# Side-chain replacements in a nanobody against a Rhodobacterales metal-binding protein

The starting design was a 119-residue nanobody, modelled with all three complementarity-determining regions (CDRs) against a metal-binding protein from a Rhodobacterales bacterium. All structures and effects on binding were computed, not measured.

Target sequence: MNRRKFIFSTILTSFFFGFKTHSKELIPIHVYKDPNCGCCKKWINILNKKGFKATSEDMYSSELVQFKIKNKIPVNMVSCHTARVHEYIIEGHVPPEDIISLIDKKINAVGLAVPEMPYGSPGMGPEEKREAYDVFLVKKDGTTKVFNSYDAKG

Starting nanobody: QVQLQESGGGLVQAGGSLRLSCAASGTDFPFINMGWYRQAPGKQREWVAGINILNLTSYADFVKGRFTISRDNAKNTVFLQMNSLKPEDTAVYYCNRFRESPTGSKTPWGKGTQVTVSS

Backbone model:
Amino acid sequence: MNRRKFIFSTILTSFFFGFKTHSKELIPIHVYKDPNCGCCKKWINILNKKGFKATSEDMYSSELVQFKIKNKIPVNMVSCHTARVHEYIIEGHVPPEDIISLIDKKINAVGLAVPEMPYGSPGMGPEEKREAYDVFLVKKDGTTKVFNSYDAKG
Amino acid sequence: QVQLQESGGGLVQAGGSLRLSCAASGTDFPFINMGWYRQAPGKQREWVAGINILNLTSYADFVKGRFTISRDNAKNTVFLQMNSLKPEDTAVYYCNRFRESPTGSKTPWGKGTQVTVSS
């Protein structure tokens, strides 16, 4: 009887299907900041709650300034910290949702910026009392345009 | 409320120098970018120079190394040193927050300071 068919070898293939479910993979982001930047640390904590795996390193004033120049951040877009995520530069207190939107849309740009430190932006005091601010797309040619807008809250 | 007070303007002959000052109150001055702007009669206000919270500076092309912006955060003051002045520099000079943000909070303009450059 030539019926030595081992039907039992197909059971193992079912296990591969379960590993590649939805986004277990955190988005790596690396933050360059002054060691004494408290709002930078608060922004990092928000990122870690929003699907990022944040790391940081300290840069003192002149080194951080040179890093921002090297990465083509316009003078009027500068904030207290700079981050790198994929091929993008993120300047300042950018909402995590906007970073995710940039990555998902694969926009060809330098990155995103929130200039200065607007009150109530992520890591800058309570969101429910925020001042109005914009998130800017920083283009490769050094110009900017509005990427998203946040009205004041009171 | 944010208030801005410009000073240091005046009448000067071509090739001369002036130093403008802008005192700010009612703001977290060290945390905002500052700029100088000017408006000649019958023209729109135009950006001249900017300085950010990390003391990086930028200048309009027509400045061409003649002007220097600086800030003193302890005094909540921004300065514009103007050298090699030309008659074309005649304008009212204003300071304001240096950002182009359609949604961002507006800072009221001060009265400005008149600069007049004679030939």

Numbering is sequential along each chain, not by an antibody scheme, and residues belong to the nanobody unless assigned to the target.

In CDR2, Leu54 and Leu56 covered a largely hydrophobic patch formed by target Val65, Lys68, Ile69, Val75 and Val78. In CDR1, Phe31 rested on target Met117, while Ile32 and Asn33 met target Glu116. In CDR3, Arg97 and Arg99 formed salt bridges with target Glu116 and Glu131, and Ser101 and Thr103 hydrogen-bonded to target Asp134.

## Step 1. Leu56 and Arg99

The predicted effect on binding of phenylalanine in place of Leu56 and asparagine in place of Arg99 was neutral. Phe56 covered the same hydrophobic residues as leucine. Asn99 exchanged two salt bridges for a hydrogen bond to target Glu116, a cost perhaps offset by new hydrogen bonds from Asn33 and Ser105. The starting design remained the incumbent, the best so far and the basis for the next step.

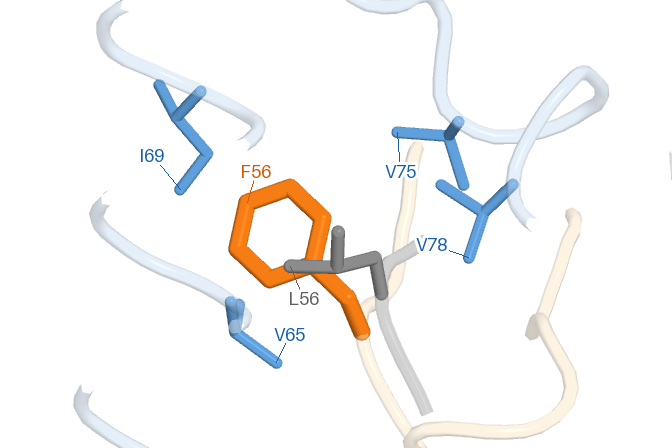
Phenylalanine (orange) in place of Leu56 (gray), with target Val65, Ile69, Val75 and Val78 in blue. Each close-up shows one of several predicted models, with close polar atoms joined by dashes; a bond that most other predictions lack is treated as absent in the text.

## Step 2. Asn33 and Ser101

Arginine in place of Asn33, with lysine in place of Ser101, was a large predicted loss for binding. The original small residues had hydrogen-bonded to target Glu116 and Asp134. The variant could not be placed reliably, suggesting that at least one long side chain did not fit despite its complementary charge.

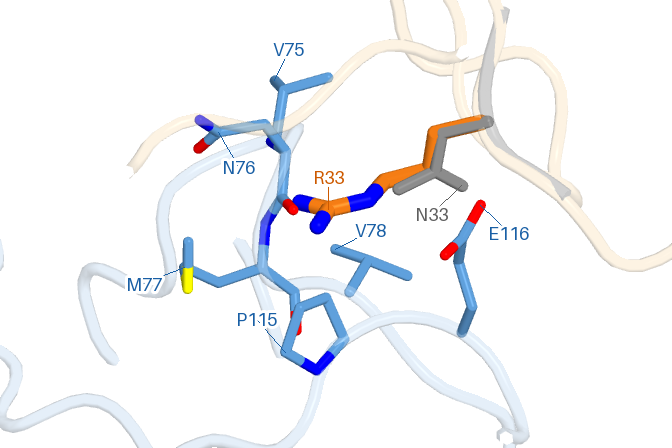
Arginine in place of Asn33, overlaid on the incumbent's pose near target Asn76, Val78 and Glu116.

## Step 3. Asn33

The variant with only lysine in place of Asn33 was predicted to bind the target far worse. Asparagine had lain against target Glu116, and no dependable arrangement emerged with lysine. The site probably has too little room for a longer side chain.

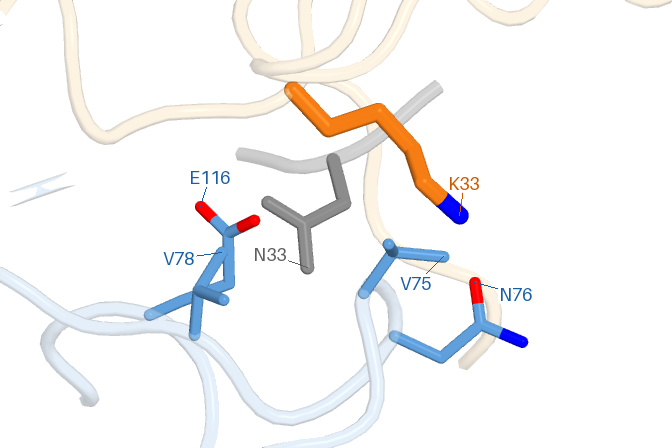
Lysine in place of Asn33, with target Val75, Asn76, Val78 and Glu116.

## Step 4. Ile53 and Thr57

The computed effect of serine in place of Ile53 and tryptophan in place of Thr57 was strongly negative. Ser53 gave up isoleucine's packing against target Ser79, while Trp57, like threonine, only grazed target Val75. Lost packing and unproductive bulk were both plausible causes.

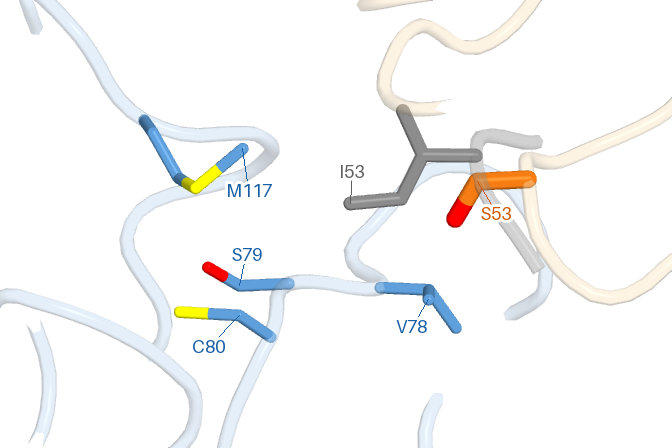
Serine in place of Ile53, with target Val78, Ser79, Cys80 and Met117.

## Step 5. Ile53, Ser58, Phe98 and Thr103

Combining arginine in place of Ile53, aspartate in place of Ser58, leucine in place of Phe98 and asparagine in place of Thr103 was a large modelled loss for binding. The variant's position was uncertain. Charges at sites that had touched uncharged target Ser79 and Val75 may have been costly, but no replacement was isolated.

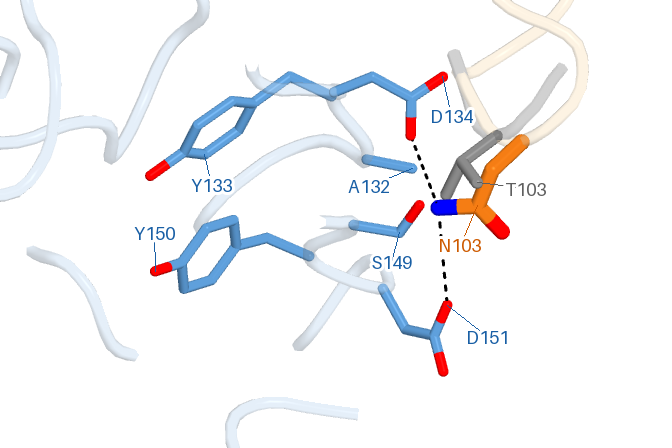
Asparagine in place of Thr103, with target Asp134 and Ser149.

## Step 6. Arg97 and Ser101

The variant with lysine in place of Arg97 and threonine in place of Ser101 was expected to bind far worse. It yielded no trustworthy complex. Lysine may not span target Glu116 and Glu131 as arginine's broad guanidinium group had, or threonine's methyl group may have disturbed the hydrogen bond to target Asp134.

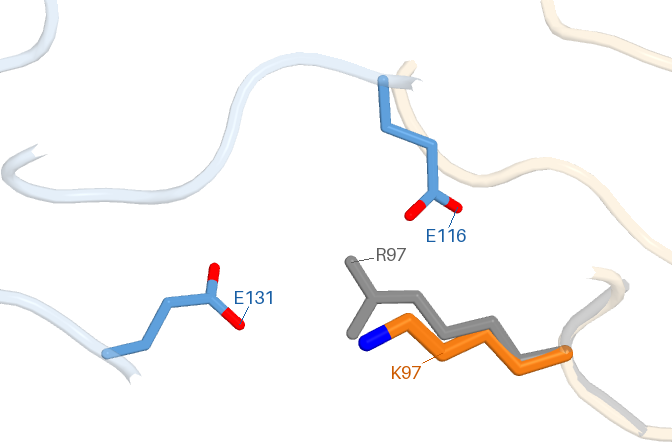
Lysine in place of Arg97, overlaid on the incumbent's pose beside target Glu116 and Glu131.

## Step 7. Arg99 and Ser101

The predicted effect of glutamate in place of Arg99 and leucine in place of Ser101 was strongly negative. No reliable binding geometry was found. Glutamate would probably be repelled by arginine's former partners, target Glu116 and Glu131, and leucine lacks the hydroxyl that had bonded to target Asp134.

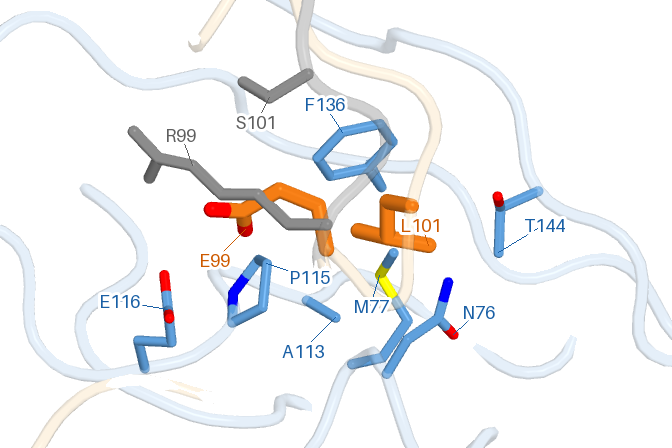
Glutamate in place of Arg99 and leucine in place of Ser101, overlaid on the incumbent's pose near target Glu116 and Phe136.

## Step 8. Glu100

Threonine in place of Glu100 was a large predicted gain for binding, and this variant became the incumbent. Glutamate had only brushed target Phe136, and threonine lay just as lightly against target Asn76, Met77 and Phe136, so direct contacts explained little. Removing a negative charge near an acidic surface may have relieved repulsion. Elsewhere, Phe31 gained a backbone hydrogen bond with target Met117 and Ile53 reached target Glu116 and Met117, while Asn52 lost its packing against target Val78.

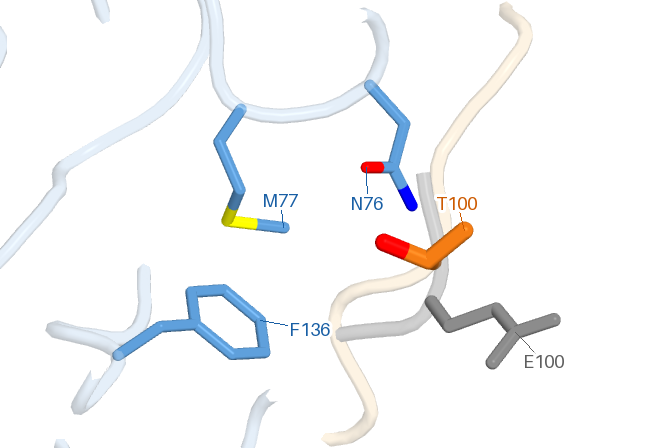
Threonine in place of Glu100, with target Asn76, Met77 and Phe136.

## Step 9. Ile32, Phe98, Arg99 and Pro102

The variant with glycine in place of Ile32, isoleucine in place of Phe98, lysine in place of Arg99 and alanine in place of Pro102 was modelled to bind far worse. Its placement was unresolved. Arg99 had paired with target Glu116 and Glu131, and Pro102 had rested on target Phe136 and Val146. Besides disturbing these contacts, adding glycine and removing proline could have loosened both loops.

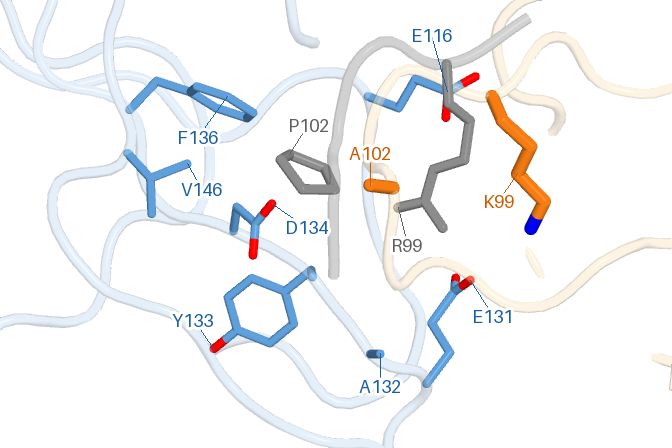
Lysine in place of Arg99 and alanine in place of Pro102, with target Glu116, Glu131, Phe136 and Val146.

## Step 10. Thr103 and Gly104

The computed effect of tyrosine in place of Thr103 and valine in place of Gly104 was strongly negative. Thr103 had hydrogen-bonded to target Asp134 and Ser149, with Gly104 skimming the surface alongside. The variant had no well-defined position, possibly because this part of CDR3 could not accommodate the added bulk.

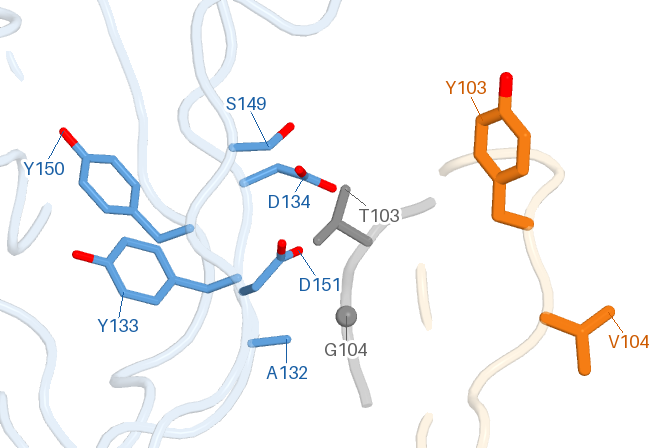
Tyrosine in place of Thr103 and valine in place of Gly104, overlaid on the incumbent's pose near target Ala132, Asp134 and Ser149.

## Step 11. Phe31 and Asn52

Isoleucine in place of Phe31, with alanine in place of Asn52, was a predicted gain for binding, and both were carried forward. Ile31 still touched target Met117 but lost the backbone bond to it and the contact with target Met124. Ala52 traded a hydrogen bond to the backbone of target Val75 for packing against target Val75 and Val78, a nonpolar setting that plausibly suits a methyl group. Asn33 also gained a hydrogen bond to the backbone of target Val78. Neither replacement could be credited alone.

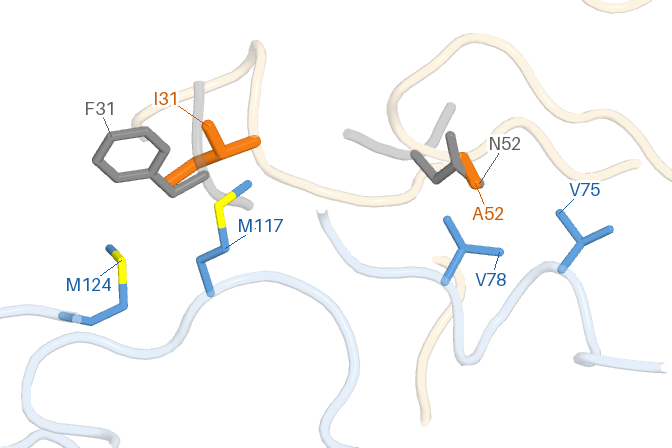
Isoleucine in place of Phe31 and alanine in place of Asn52, with target Val75, Val78, Met117 and Met124.

## Step 12. Gly50 and Gly104

The variant with asparagine in place of Gly50 and leucine in place of Gly104 was expected to bind far worse. Both glycines had been marginal to the interface. Leu104 reached target Tyr133, but Asn50 found no lasting partner, and CDR1 lost several contacts, including Asn33's bond to target Val78. Either added side chain may have displaced the loops.

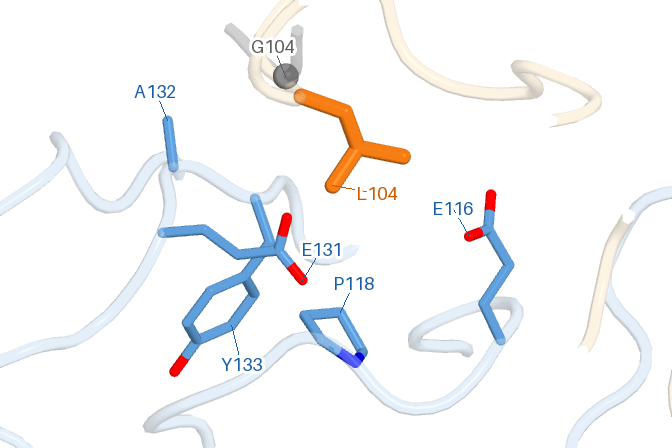
Leucine in place of Gly104, with target Glu131, Ala132 and Tyr133.

## Step 13. Asn33 and Thr103

The modelled effect of phenylalanine in place of Asn33 and alanine in place of Thr103 was strongly negative. The complex was too uncertain to interpret. Neither new side chain could supply the earlier hydrogen bonds, from Asn33 to target Val78 and from Thr103 to target Asp134 and Ser149.

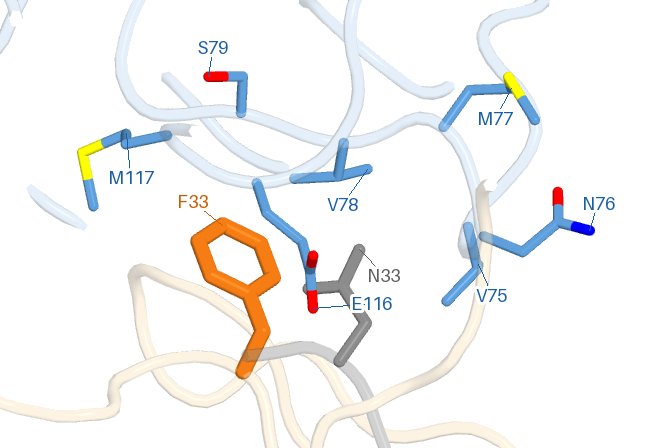
Phenylalanine in place of Asn33, with target Asn76, Val78 and Glu116.

## Step 14. Asn33 and Gly50

Phenylalanine in place of Asn33, now with glutamate in place of Gly50, was a large computed loss for binding. Again no credible placement emerged. Glutamate added bulk and charge where glycine had grazed target Val75, although the result also fitted the tight space inferred around Asn33 in step 3.

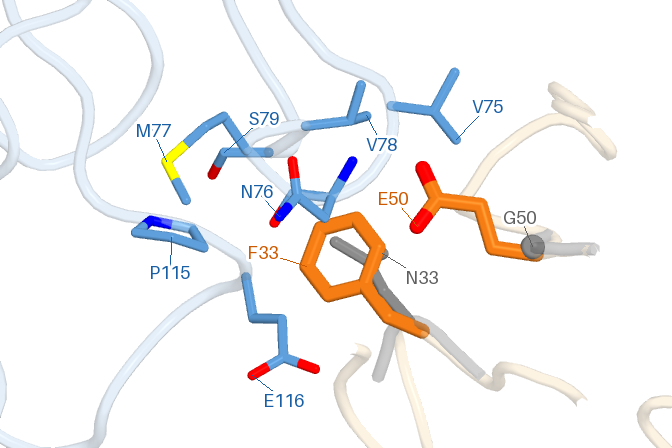
Phenylalanine in place of Asn33 and glutamate in place of Gly50, overlaid on the incumbent's pose near target Val75, Val78 and Glu116.

## Step 15. Pro30, Ile32, Leu56 and Thr103

The variant with serine in place of Pro30, arginine in place of Ile32, methionine in place of Leu56 and glycine in place of Thr103 was predicted to bind better and became the incumbent. Arg32 kept the packing against target Glu116 and added a salt bridge to target Glu131. Met56 covered the same patch as leucine, and Ser30 came just within reach of target Met117. Gly103 retained only the backbone bond to target Asp134, suggesting that threonine's side chain was dispensable here. Ile31 gained a backbone bond with target Met117 and packing against target Tyr119, and Asn33 bonded to the backbone of target Asn76. The four contributions were not separated.

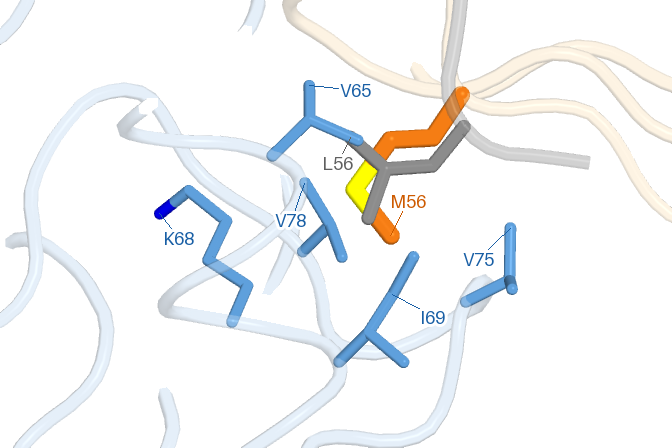
Methionine in place of Leu56, with target Val65, Lys68, Val75 and Val78.

## Step 16. Arg32, Phe98, Arg99 and Gly103

The predicted effect of tyrosine in place of Arg32, leucine in place of Phe98, proline in place of Arg99 and threonine in place of Gly103 was negative. Tyr32 and Leu98 preserved the existing packing, but the salt bridges from Arg32 to target Glu131 and from Arg99 to target Glu116 disappeared, as did the backbone bond from position 103 to target Asp134. These polar losses probably contributed.

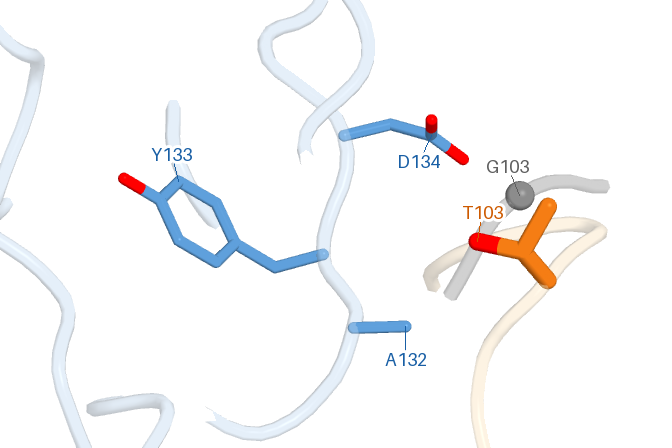
Threonine in place of Gly103, with target Ala132, Tyr133 and Asp134.

## Step 17. Arg32 and Ser58

Phenylalanine in place of Arg32, with tyrosine in place of Ser58, was a large modelled loss for binding. Phe32 stayed against target Glu116 but could not form the salt bridge to target Glu131, and the contacts that Ile31 and Asn33 had gained in step 15 were lost. Tyr58, though much larger than serine, still engaged only target Val75.

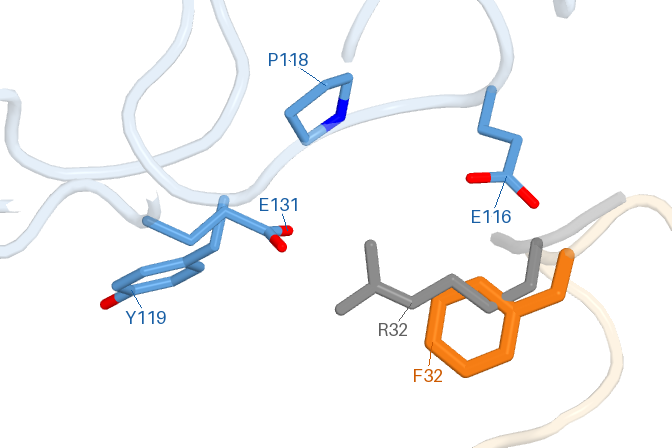
Phenylalanine in place of Arg32, with target Glu116, Pro118, Tyr119 and Glu131.

## Step 18. Arg32

The variant with only phenylalanine in place of Arg32 was predicted to bind worse. The salt bridge to target Glu131 was again lost, along with Ile31's backbone bond to target Met117 and its contact with target Tyr119. Arginine therefore appeared both to pair with the acid and to help position CDR1. The milder loss implied that Tyr58 had added to the damage in step 17.

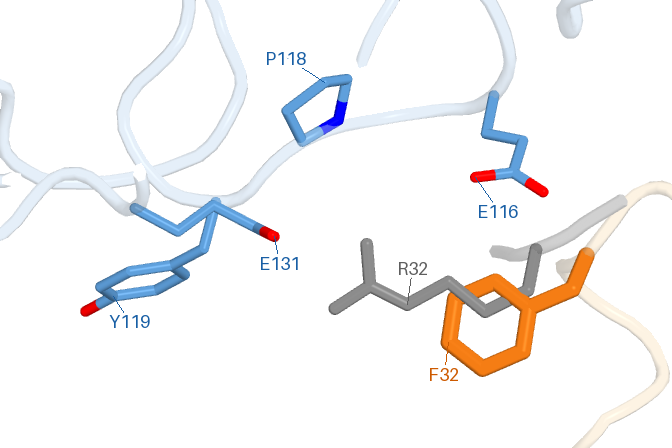
Phenylalanine in place of Arg32, shown near target Glu116, Tyr119 and Glu131.

## The final design and what the target favors

The best design came from step 15 and also carried the replacements from steps 8 and 11. It was predicted to bind far better than the start, with a confidently modelled interface.

Final nanobody: QVQLQESGGGLVQAGGSLRLSCAASGTDFSIRNMGWYRQAPGKQREWVAGIAILNMTSYADFVKGRFTISRDNAKNTVFLQMNSLKPEDTAVYYCNRFRTSPGGSKTPWGKGTQVTVSS

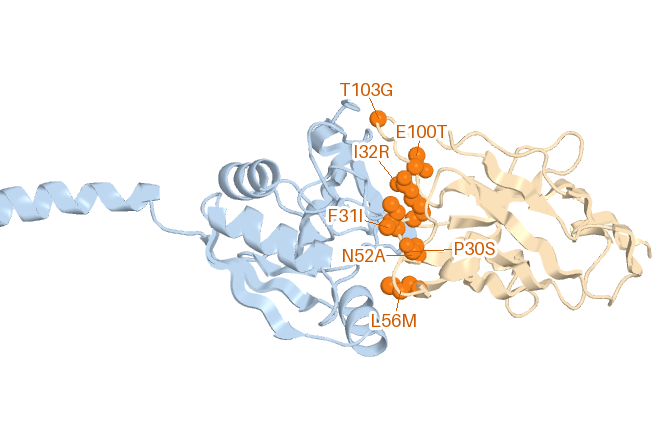
The final complex, with the target pale blue, the nanobody pale orange and the side chains that differ from the start as orange spheres.

The predictions favored arginines at positions 32, 97 and 99, facing target Glu116 and Glu131. The evidence was most direct for Arg32, whereas asparagine was tolerated at 99 in one combination. At position 100, neutral threonine was strongly preferred to glutamate. Positive charge did not help everywhere: position 33 favored asparagine, which bonded to the target backbone, and every variant with arginine, lysine or phenylalanine there fared far worse.

Around target Val65, Val75, Val78 and Ser79, the predictions favored a nonpolar CDR2 face of Ala52, Ile53, Leu54 and a hydrophobic residue at 56, where leucine, phenylalanine and methionine all fitted. Ile31 against target Met117 and Pro102 against target Val146 extended the packing, while the Ser101 hydroxyl and the backbone of a small residue at 103 engaged target Asp134. Larger side chains at 50, 58, 101 and 104, and polar ones at 53, appeared best avoided, although these were tested only in combination with other replacements.